The target is the cyanophage baseplate Pam3 plug gp18 domain-containing protein.

Target sequence: MQIITLSAEMSQQFNISLDSVSCTMKFHQHTTGLYLDLWVGDAAVCLGVLCMNANRLVRYSYLRARTGFSGDLFFIDSQGADDPQWSELGTRFQLCYITNAELESAAA

Starting nanobody, numbered sequentially along the chain: QVQLQESGGGLVQPGGSLRLSCAASGFTAHYVLEYWVRQAPEKGLEWVSTIFIYNGNTYYKESVKGRFTVSRDNAKNTLYLQMNSLKPEDAAQYYCATRAIGRDSNPKDYRGQGTQVTVSS

Predicted complex (target, then binder):
Amino acid sequence: MQIITLSAEMSQQFNISLDSVSCTMKFHQHTTGLYLDLWVGDAAVCLGVLCMNANRLVRYSYLRARTGFSGDLFFIDSQGADDPQWSELGTRFQLCYITNAELESAAA
Amino acid sequence: QVQLQESGGGLVQPGGSLRLSCAASGFTAHYVLEYWVRQAPEKGLEWVSTIFIYNGNTYYKESVKGRFTVSRDNAKNTLYLQMNSLKPEDAAQYYCATRAIGRDSNPKDYRGQGTQVTVSS
Repeated sequence: MQIITLSAEMSQQFNISLDSVSCTMKFHQHTTGLYLDLWVGDAAVCLGVLCMNANRLVRYSYLRARTGFSGDLFFIDSQGADDPQWSELGTRFQLCYITNAELESAAA
Repeated sequence: QVQLQESGGGLVQPGGSLRLSCAASGFTAHYVLEYWVRQAPEKGLEWVSTIFIYNGNTYYKESVKGRFTVSRDNAKNTLYLQMNSLKPEDAAQYYCATRAIGRDSNPKDYRGQGTQVTVSS
């Protein structure tokens, strides 16, 4: 499992390698919450996903199989159960990436 | 399924100490973090402390920082909360919890039944 370092900014976009897949992530804060756009190359994996605490961000995207994206992303509030917001990104609110291999090793 | 069993609660005088334990059993899940929450009568759940399993990093509610220490024995799959310099406001039902992820679900919280901590003169 990997922690993705975020800046405390209302808007940010960057490239990152997740399980050997080159991705682009964009986060943007609105009044209703923090939103994620995710691409592999030019292909969208998910767009306009509301980031909620401990909720998988990509699991339900019907586009993930076409992009080669594997695993998932979720936020953790290190100090409670609040949804992430821009001012405490990278400190209180941490973005986690988990691989499909790690997910498959988790027994029910 | 994952099961959590707290122990070590009791009655203590102000300034005293207690060590809470939380033993995890049942199915093995991919544990992300473990944490302590507490609930005083007529109040909501209050976060106390967190430990991230993958790196051992710890976080504390400001009012307990320096008095409480969270730790984990990975070999025993057991979480501890050492509570020192206890105050009347620390009296509560203490719950250990874990956030774990399985292959087919969102991260899910599992919480024990709790152990009572009473602080009185």

All structures and binding changes here are computed, not measured: a model predicts each interface and scores it.

## Y54R/P107F

How does the starting nanobody respond to Y54R/P107F, in CDR2 and CDR3?

Predicted affinity is essentially unchanged, so the start remains the template, the design carried forward. R54 still touches target M1 and adds a salt bridge to target E102, while F107 covers target A54 and F74 as proline did. Contacts lost by binder H30 and I101 may offset the gain.

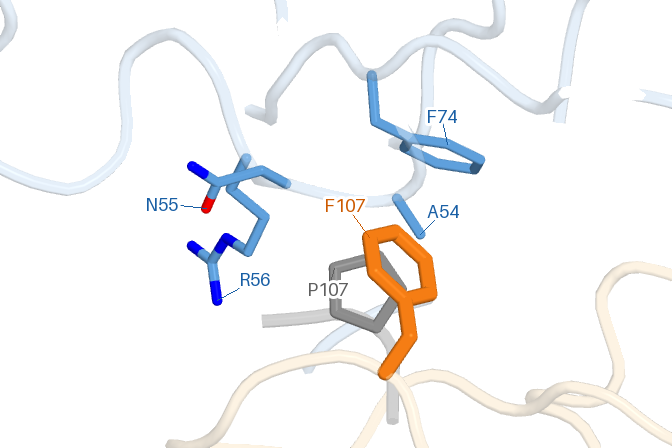
P107F beside target A54, N55, R56 and F74, with the old side chain gray, the new one orange and target residues blue. In every panel, a dashed line is a polar contact in that particular model; a bond that most other predictions lack is treated as absent in the text.

## A29S

Does adding a hydroxyl to CDR1 with A29S matter?

The mutant ranks level with the template and is set aside. Alanine has no stable target contact, and serine only grazes target A106 and A107, suggesting a peripheral position.

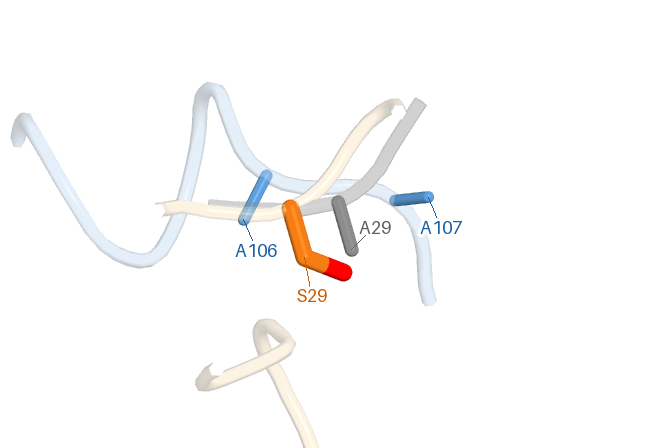
A29S near target A106 and A107.

## Y59K/D104L

What follows from Y59K/D104L, in CDR2 and CDR3?

The ranking hardly moves, and the template stays. K59 still rests against target S78, but hydrogen-bonds to the target's T91 backbone instead of Q94. Binder position 104 bonds to target R59 through its backbone, which leucine can also do.

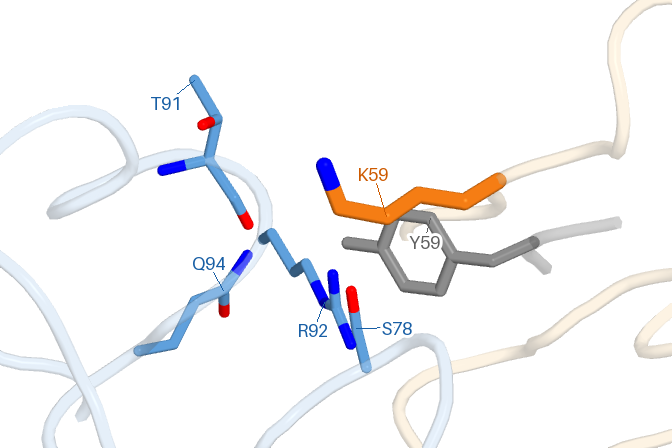
Y59K among target S78, T91, R92 and Q94.

## L33A/I101L

How does L33A/I101L, in CDR1 and CDR3, compare?

It roughly ties in silico and is not kept. The shorter A33 nearly loses target I76, while L101 retains target R56 and F74 but exchanges I98 and L103 for A54. The pose shifts, and new packing by binder Y54 and R99 may compensate.

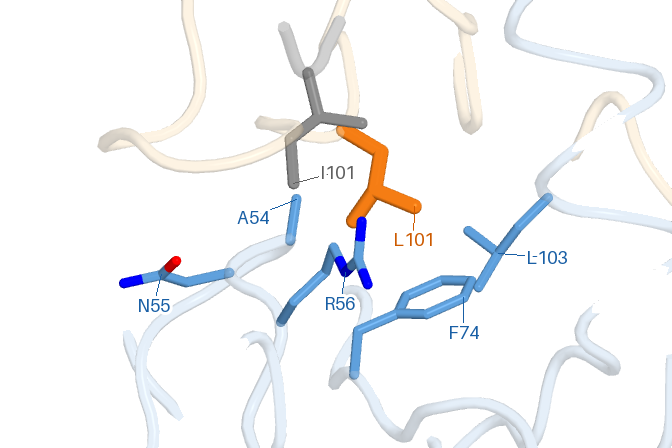
I101L near target A54, N55, R56, F74 and L103, with the old binder overlaid on the new pose.

## Y54E

What happens when Y54E puts an acid in CDR2?

Predicted affinity increases, and this mutant becomes the template. Tyrosine touched only target M1, whereas glutamate also reaches target I3. Elsewhere, binder R99 gains a hydrogen bond to the backbone of target D77. Either addition could contribute.

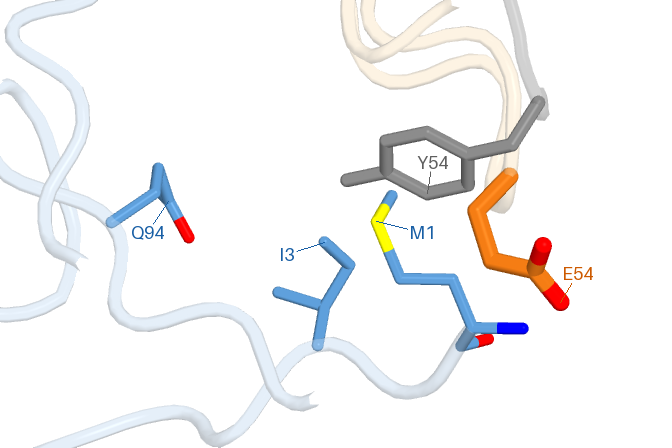
Y54E beside target M1, I3 and Q94.

## R103H

What does R103H do in CDR3?

The mutant ranks lower and is dropped. Histidine preserves the backbone hydrogen bond to target R56 and the packing against target L103 and E104, although binder E54 loses target I3. A mostly neutral ring may suit the acidic target E104 less well than arginine does.

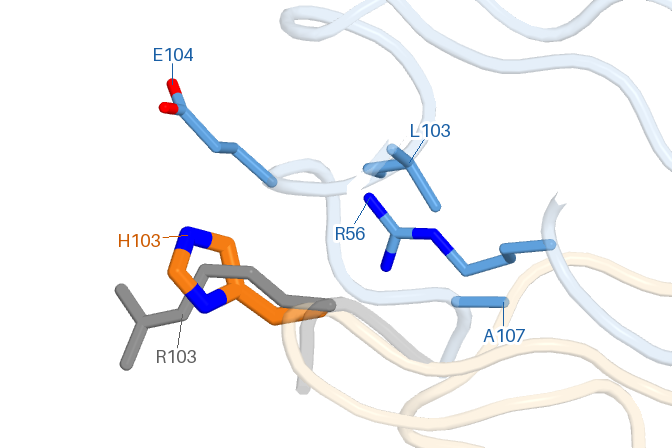
R103H near target R56, L103, E104 and A107.

## F52L/N106F

How does F52L/N106F fare, removing a ring from CDR2 and adding one to CDR3?

It underperforms the template in silico. F52 lay against target I3, I76, S78 and Q94, a patch that leucine scarcely reaches. F106 still touches target N55 but lacks asparagine's hydrogen bonds to that residue and the target R56 backbone. Binder R99 also loses contacts, and either substitution could be responsible.

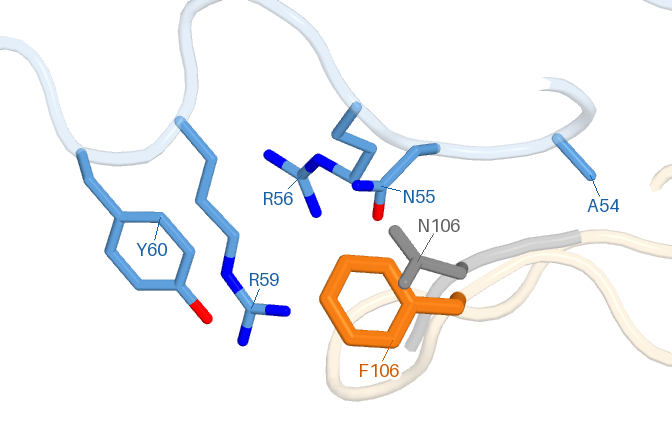
N106F among target A54, N55, R56, R59 and Y60.

## V32Y

What is the effect of enlarging a CDR1 side chain with V32Y?

Predicted affinity decreases sharply. Valine sits against the hydrophobic target M1 and F74, whereas the mutant cannot be placed reliably on the target. Tyrosine may be too bulky here, though the uncertain structure cannot confirm it.

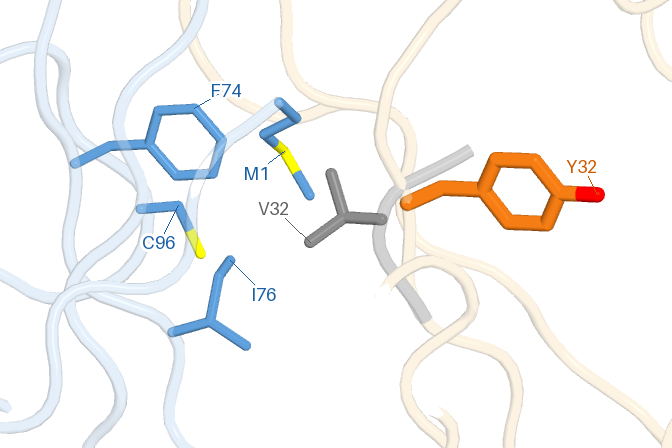
V32Y overlaid on the earlier pose, near target M1, F74, I76 and C96.

## H30I

Where does H30I, also in CDR1, rank?

It ranks higher and becomes the template, with E54 retained. Isoleucine keeps histidine's contacts with target I98 and E102 and trades target M1 for A106. An aliphatic side chain plausibly fits the nonpolar surfaces of target I98 and A106 better.

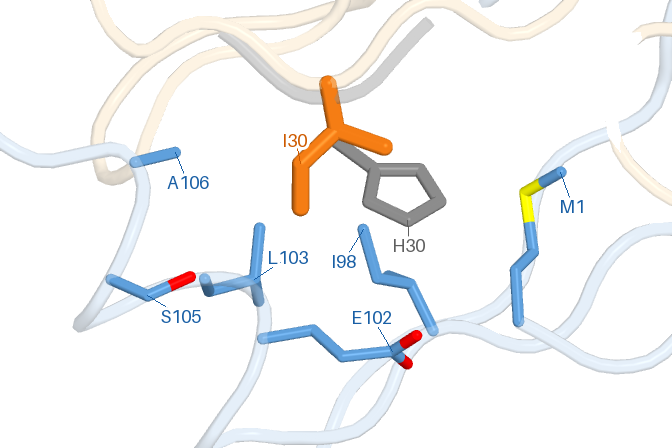
H30I among target M1, I98, E102, L103, S105 and A106.

## R103M

What comes of R103M, which puts a long, uncharged side chain in CDR3?

Predicted affinity decreases greatly. Methionine retains the backbone hydrogen bond to target R56 and the packing against target L103, E104 and A107. It cannot form arginine's salt bridge to target E104, the likeliest reason for the drop.

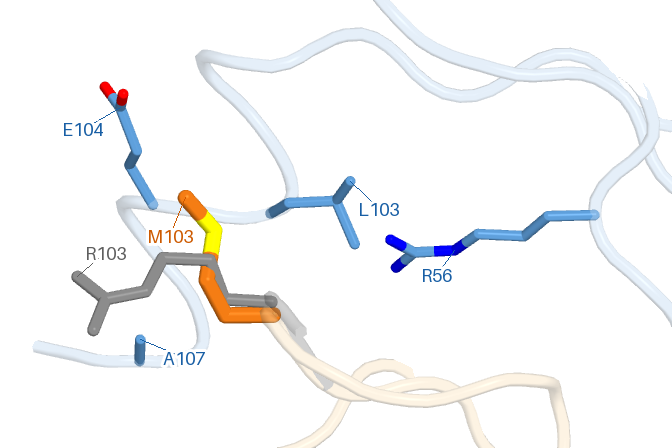
R103M near target R56, L103, E104 and A107.

## R103Q

And what of the polar substitution R103Q?

It ranks lower than the template, though less severely, so arginine stays. Glutamine likewise preserves the packing and backbone bond while losing the salt bridge. Together, the histidine, methionine and glutamine mutants suggest that positive charge matters here.

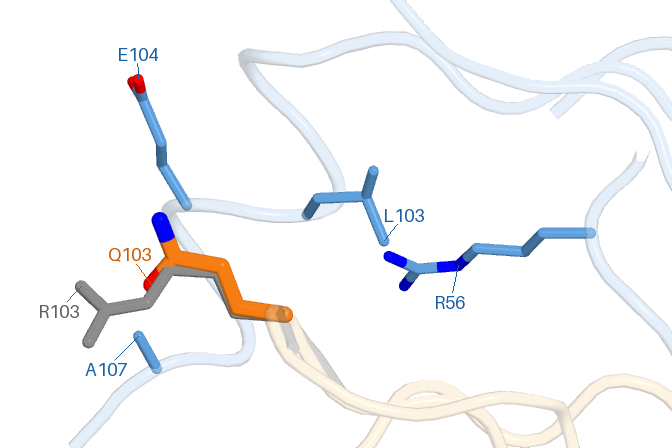
R103Q beside target R56, L103, E104 and A107.

## F52W/R99Y

How do the aromatic substitutions F52W/R99Y, in CDR2 and CDR3, perform?

The mutant outperforms the template in silico and replaces it. Tryptophan's larger ring keeps target I76, S78 and Q94 and extends to I3 and C96. Where R99 touched only target I76, Y99 also contacts target A54 and hydrogen-bonds to target N53 and the G80 backbone. This comparison alone cannot divide the credit.

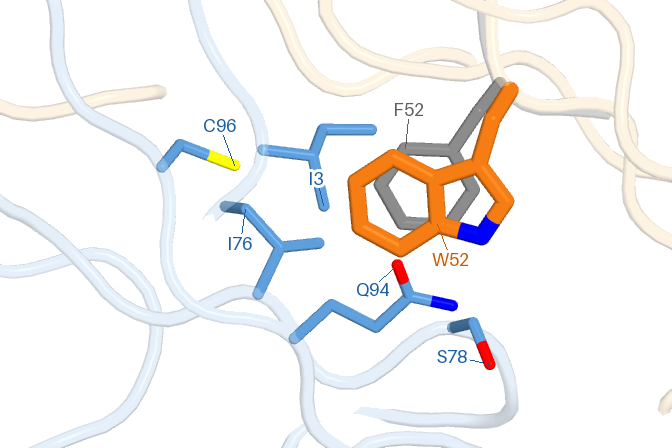
F52W against target I3, I76, S78, Q94 and C96.

## S105N

Does S105N in CDR3 change the picture?

Predicted affinity holds about steady, and serine stays. Its backbone hydrogen bond to target R56 gives way to glancing contacts with target R56, R59 and A108. Binder T50 and Y59 each lose an interaction too, so the contacts do not explain the tie.

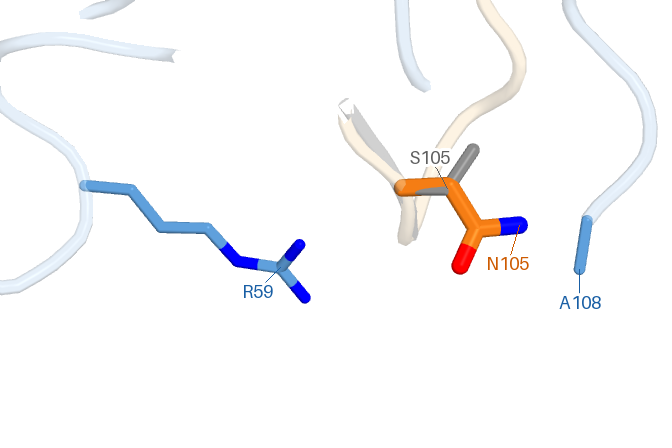
S105N near target R59 and A108.

## W52F

What happens if W52F restores phenylalanine in CDR2 while binder Y99 remains?

The mutant ranks far lower. The smaller ring holds target I3, S78 and Q94 but loses I76 and C96. This isolates tryptophan's importance in the template, probably through fuller coverage of the target's strands.

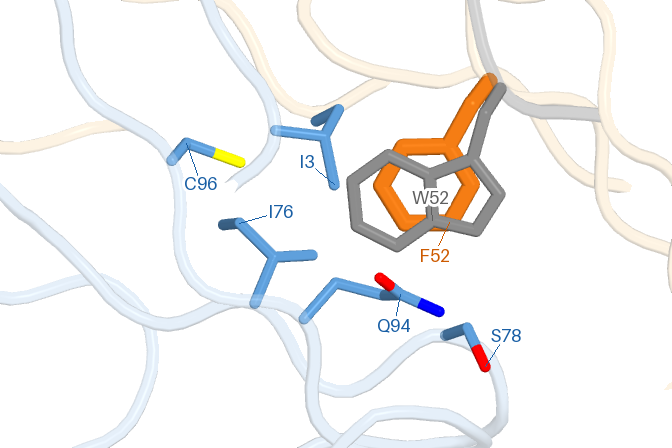
W52F against target I3, I76, S78, Q94 and C96.

## W52F/D104Y

How does the same substitution fare with a CDR3 partner, in W52F/D104Y?

It heavily underperforms the template in silico. F52 again loses target I76 and C96, while Y104 meets target A108 but gives up the backbone bond to target R59. Since W52F alone causes a large drop, D104Y's share is unclear.

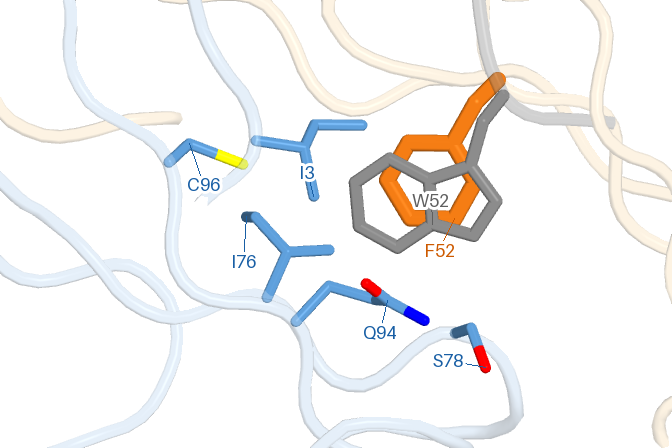
W52F in the double mutant, with target I3, I76, S78, Q94 and C96.

## A29S revisited

What does A29S do now that its CDR1 neighbor is I30?

Predicted affinity barely changes, and alanine stays. A faint contact with target A106 becomes an equally faint one with target A107, again suggesting a position at the rim.

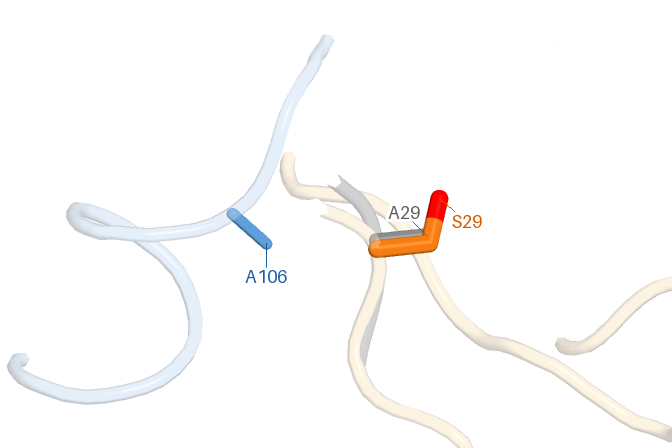
A29S near target A106.

## V32Q/P107A

What results from V32Q/P107A, in CDR1 and CDR3?

The mutant ranks much lower, and its placement on the target is uncertain. In the template, V32 meets target M1 and F74, and P107 meets target A54, F74 and I76. A polar glutamine and a smaller alanine could both disturb this hydrophobic patch, but their effects cannot be separated.

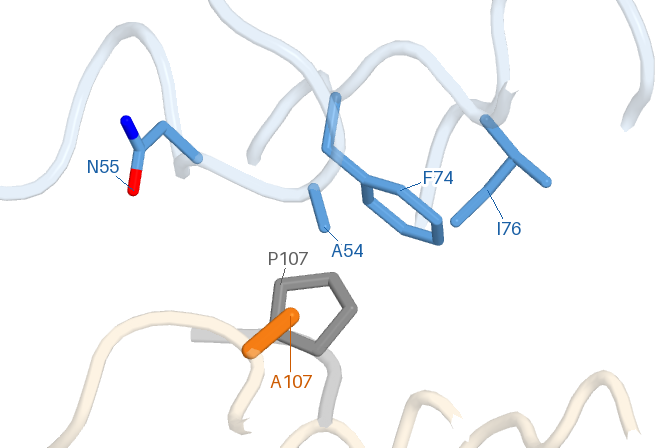
P107A near target A54, N55, F74 and I76.

## D104W/P107Y

How does CDR3 respond to the large rings of D104W/P107Y?

Predicted affinity decreases steeply, and the template stands. W104 loses the backbone bond to target R59 and finds no stable partner. Y107 only skims target A54 and N55, giving up proline's packing against target F74 and I76. Bulk at 107 alone is an incomplete explanation, since phenylalanine was tolerated in Y54R/P107F.

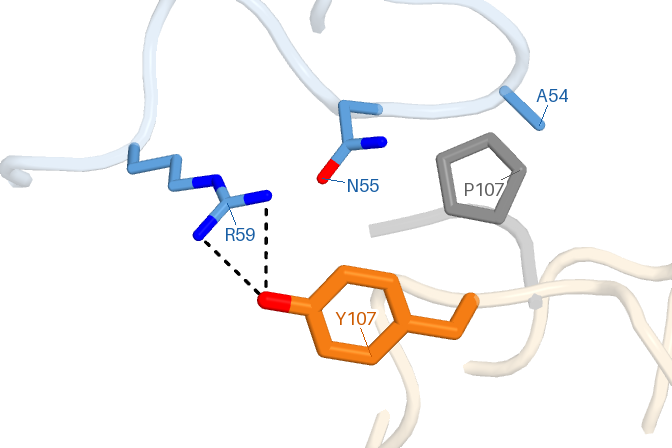
P107Y near target A54, N55 and R59, with the old binder overlaid on the new pose.

## What the predictions favor

The best design overall is H30I/F52W/Y54E/R99Y, which ranks far higher than the start and has a confidently predicted interface.

Its sequence: QVQLQESGGGLVQPGGSLRLSCAASGFTAIYVLEYWVRQAPEKGLEWVSTIWIENGNTYYKESVKGRFTVSRDNAKNTLYLQMNSLKPEDAAQYYCATYAIGRDSNPKDYRGQGTQVTVSS

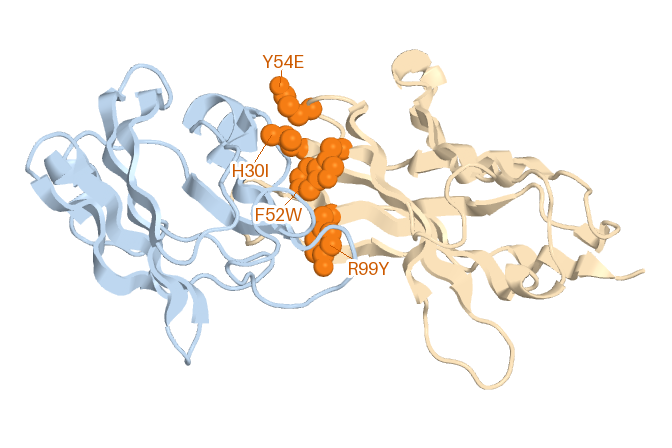
The final complex, with the target pale blue, the binder pale orange and side chains that differ from the start as orange spheres.

The predictions favor close hydrophobic coverage of the target's strands around I3, F74, I76, C96 and I98. On the binder, that means tryptophan at 52, isoleucine at 30 and a compact valine at 32, with P107 packing on the same patch as V32.

Around this core, they favor glutamate over tyrosine at binder position 54 and arginine at 103, near target E104, although that salt bridge appears in only some models and not the final one. Binder Y99 and N106 supply side-chain hydrogen bonds, though neither was changed alone, and the backbone of binder residues 102 to 105 engages target R56 and R59.

Binder positions 29 and 105 tolerate the modest substitutions tried. The predictions argue against shrinking W52, removing the charge at 103 or putting a larger, more polar residue at 32. Paired substitutions also urge caution over losing N106's amide or placing large rings at both 104 and 107.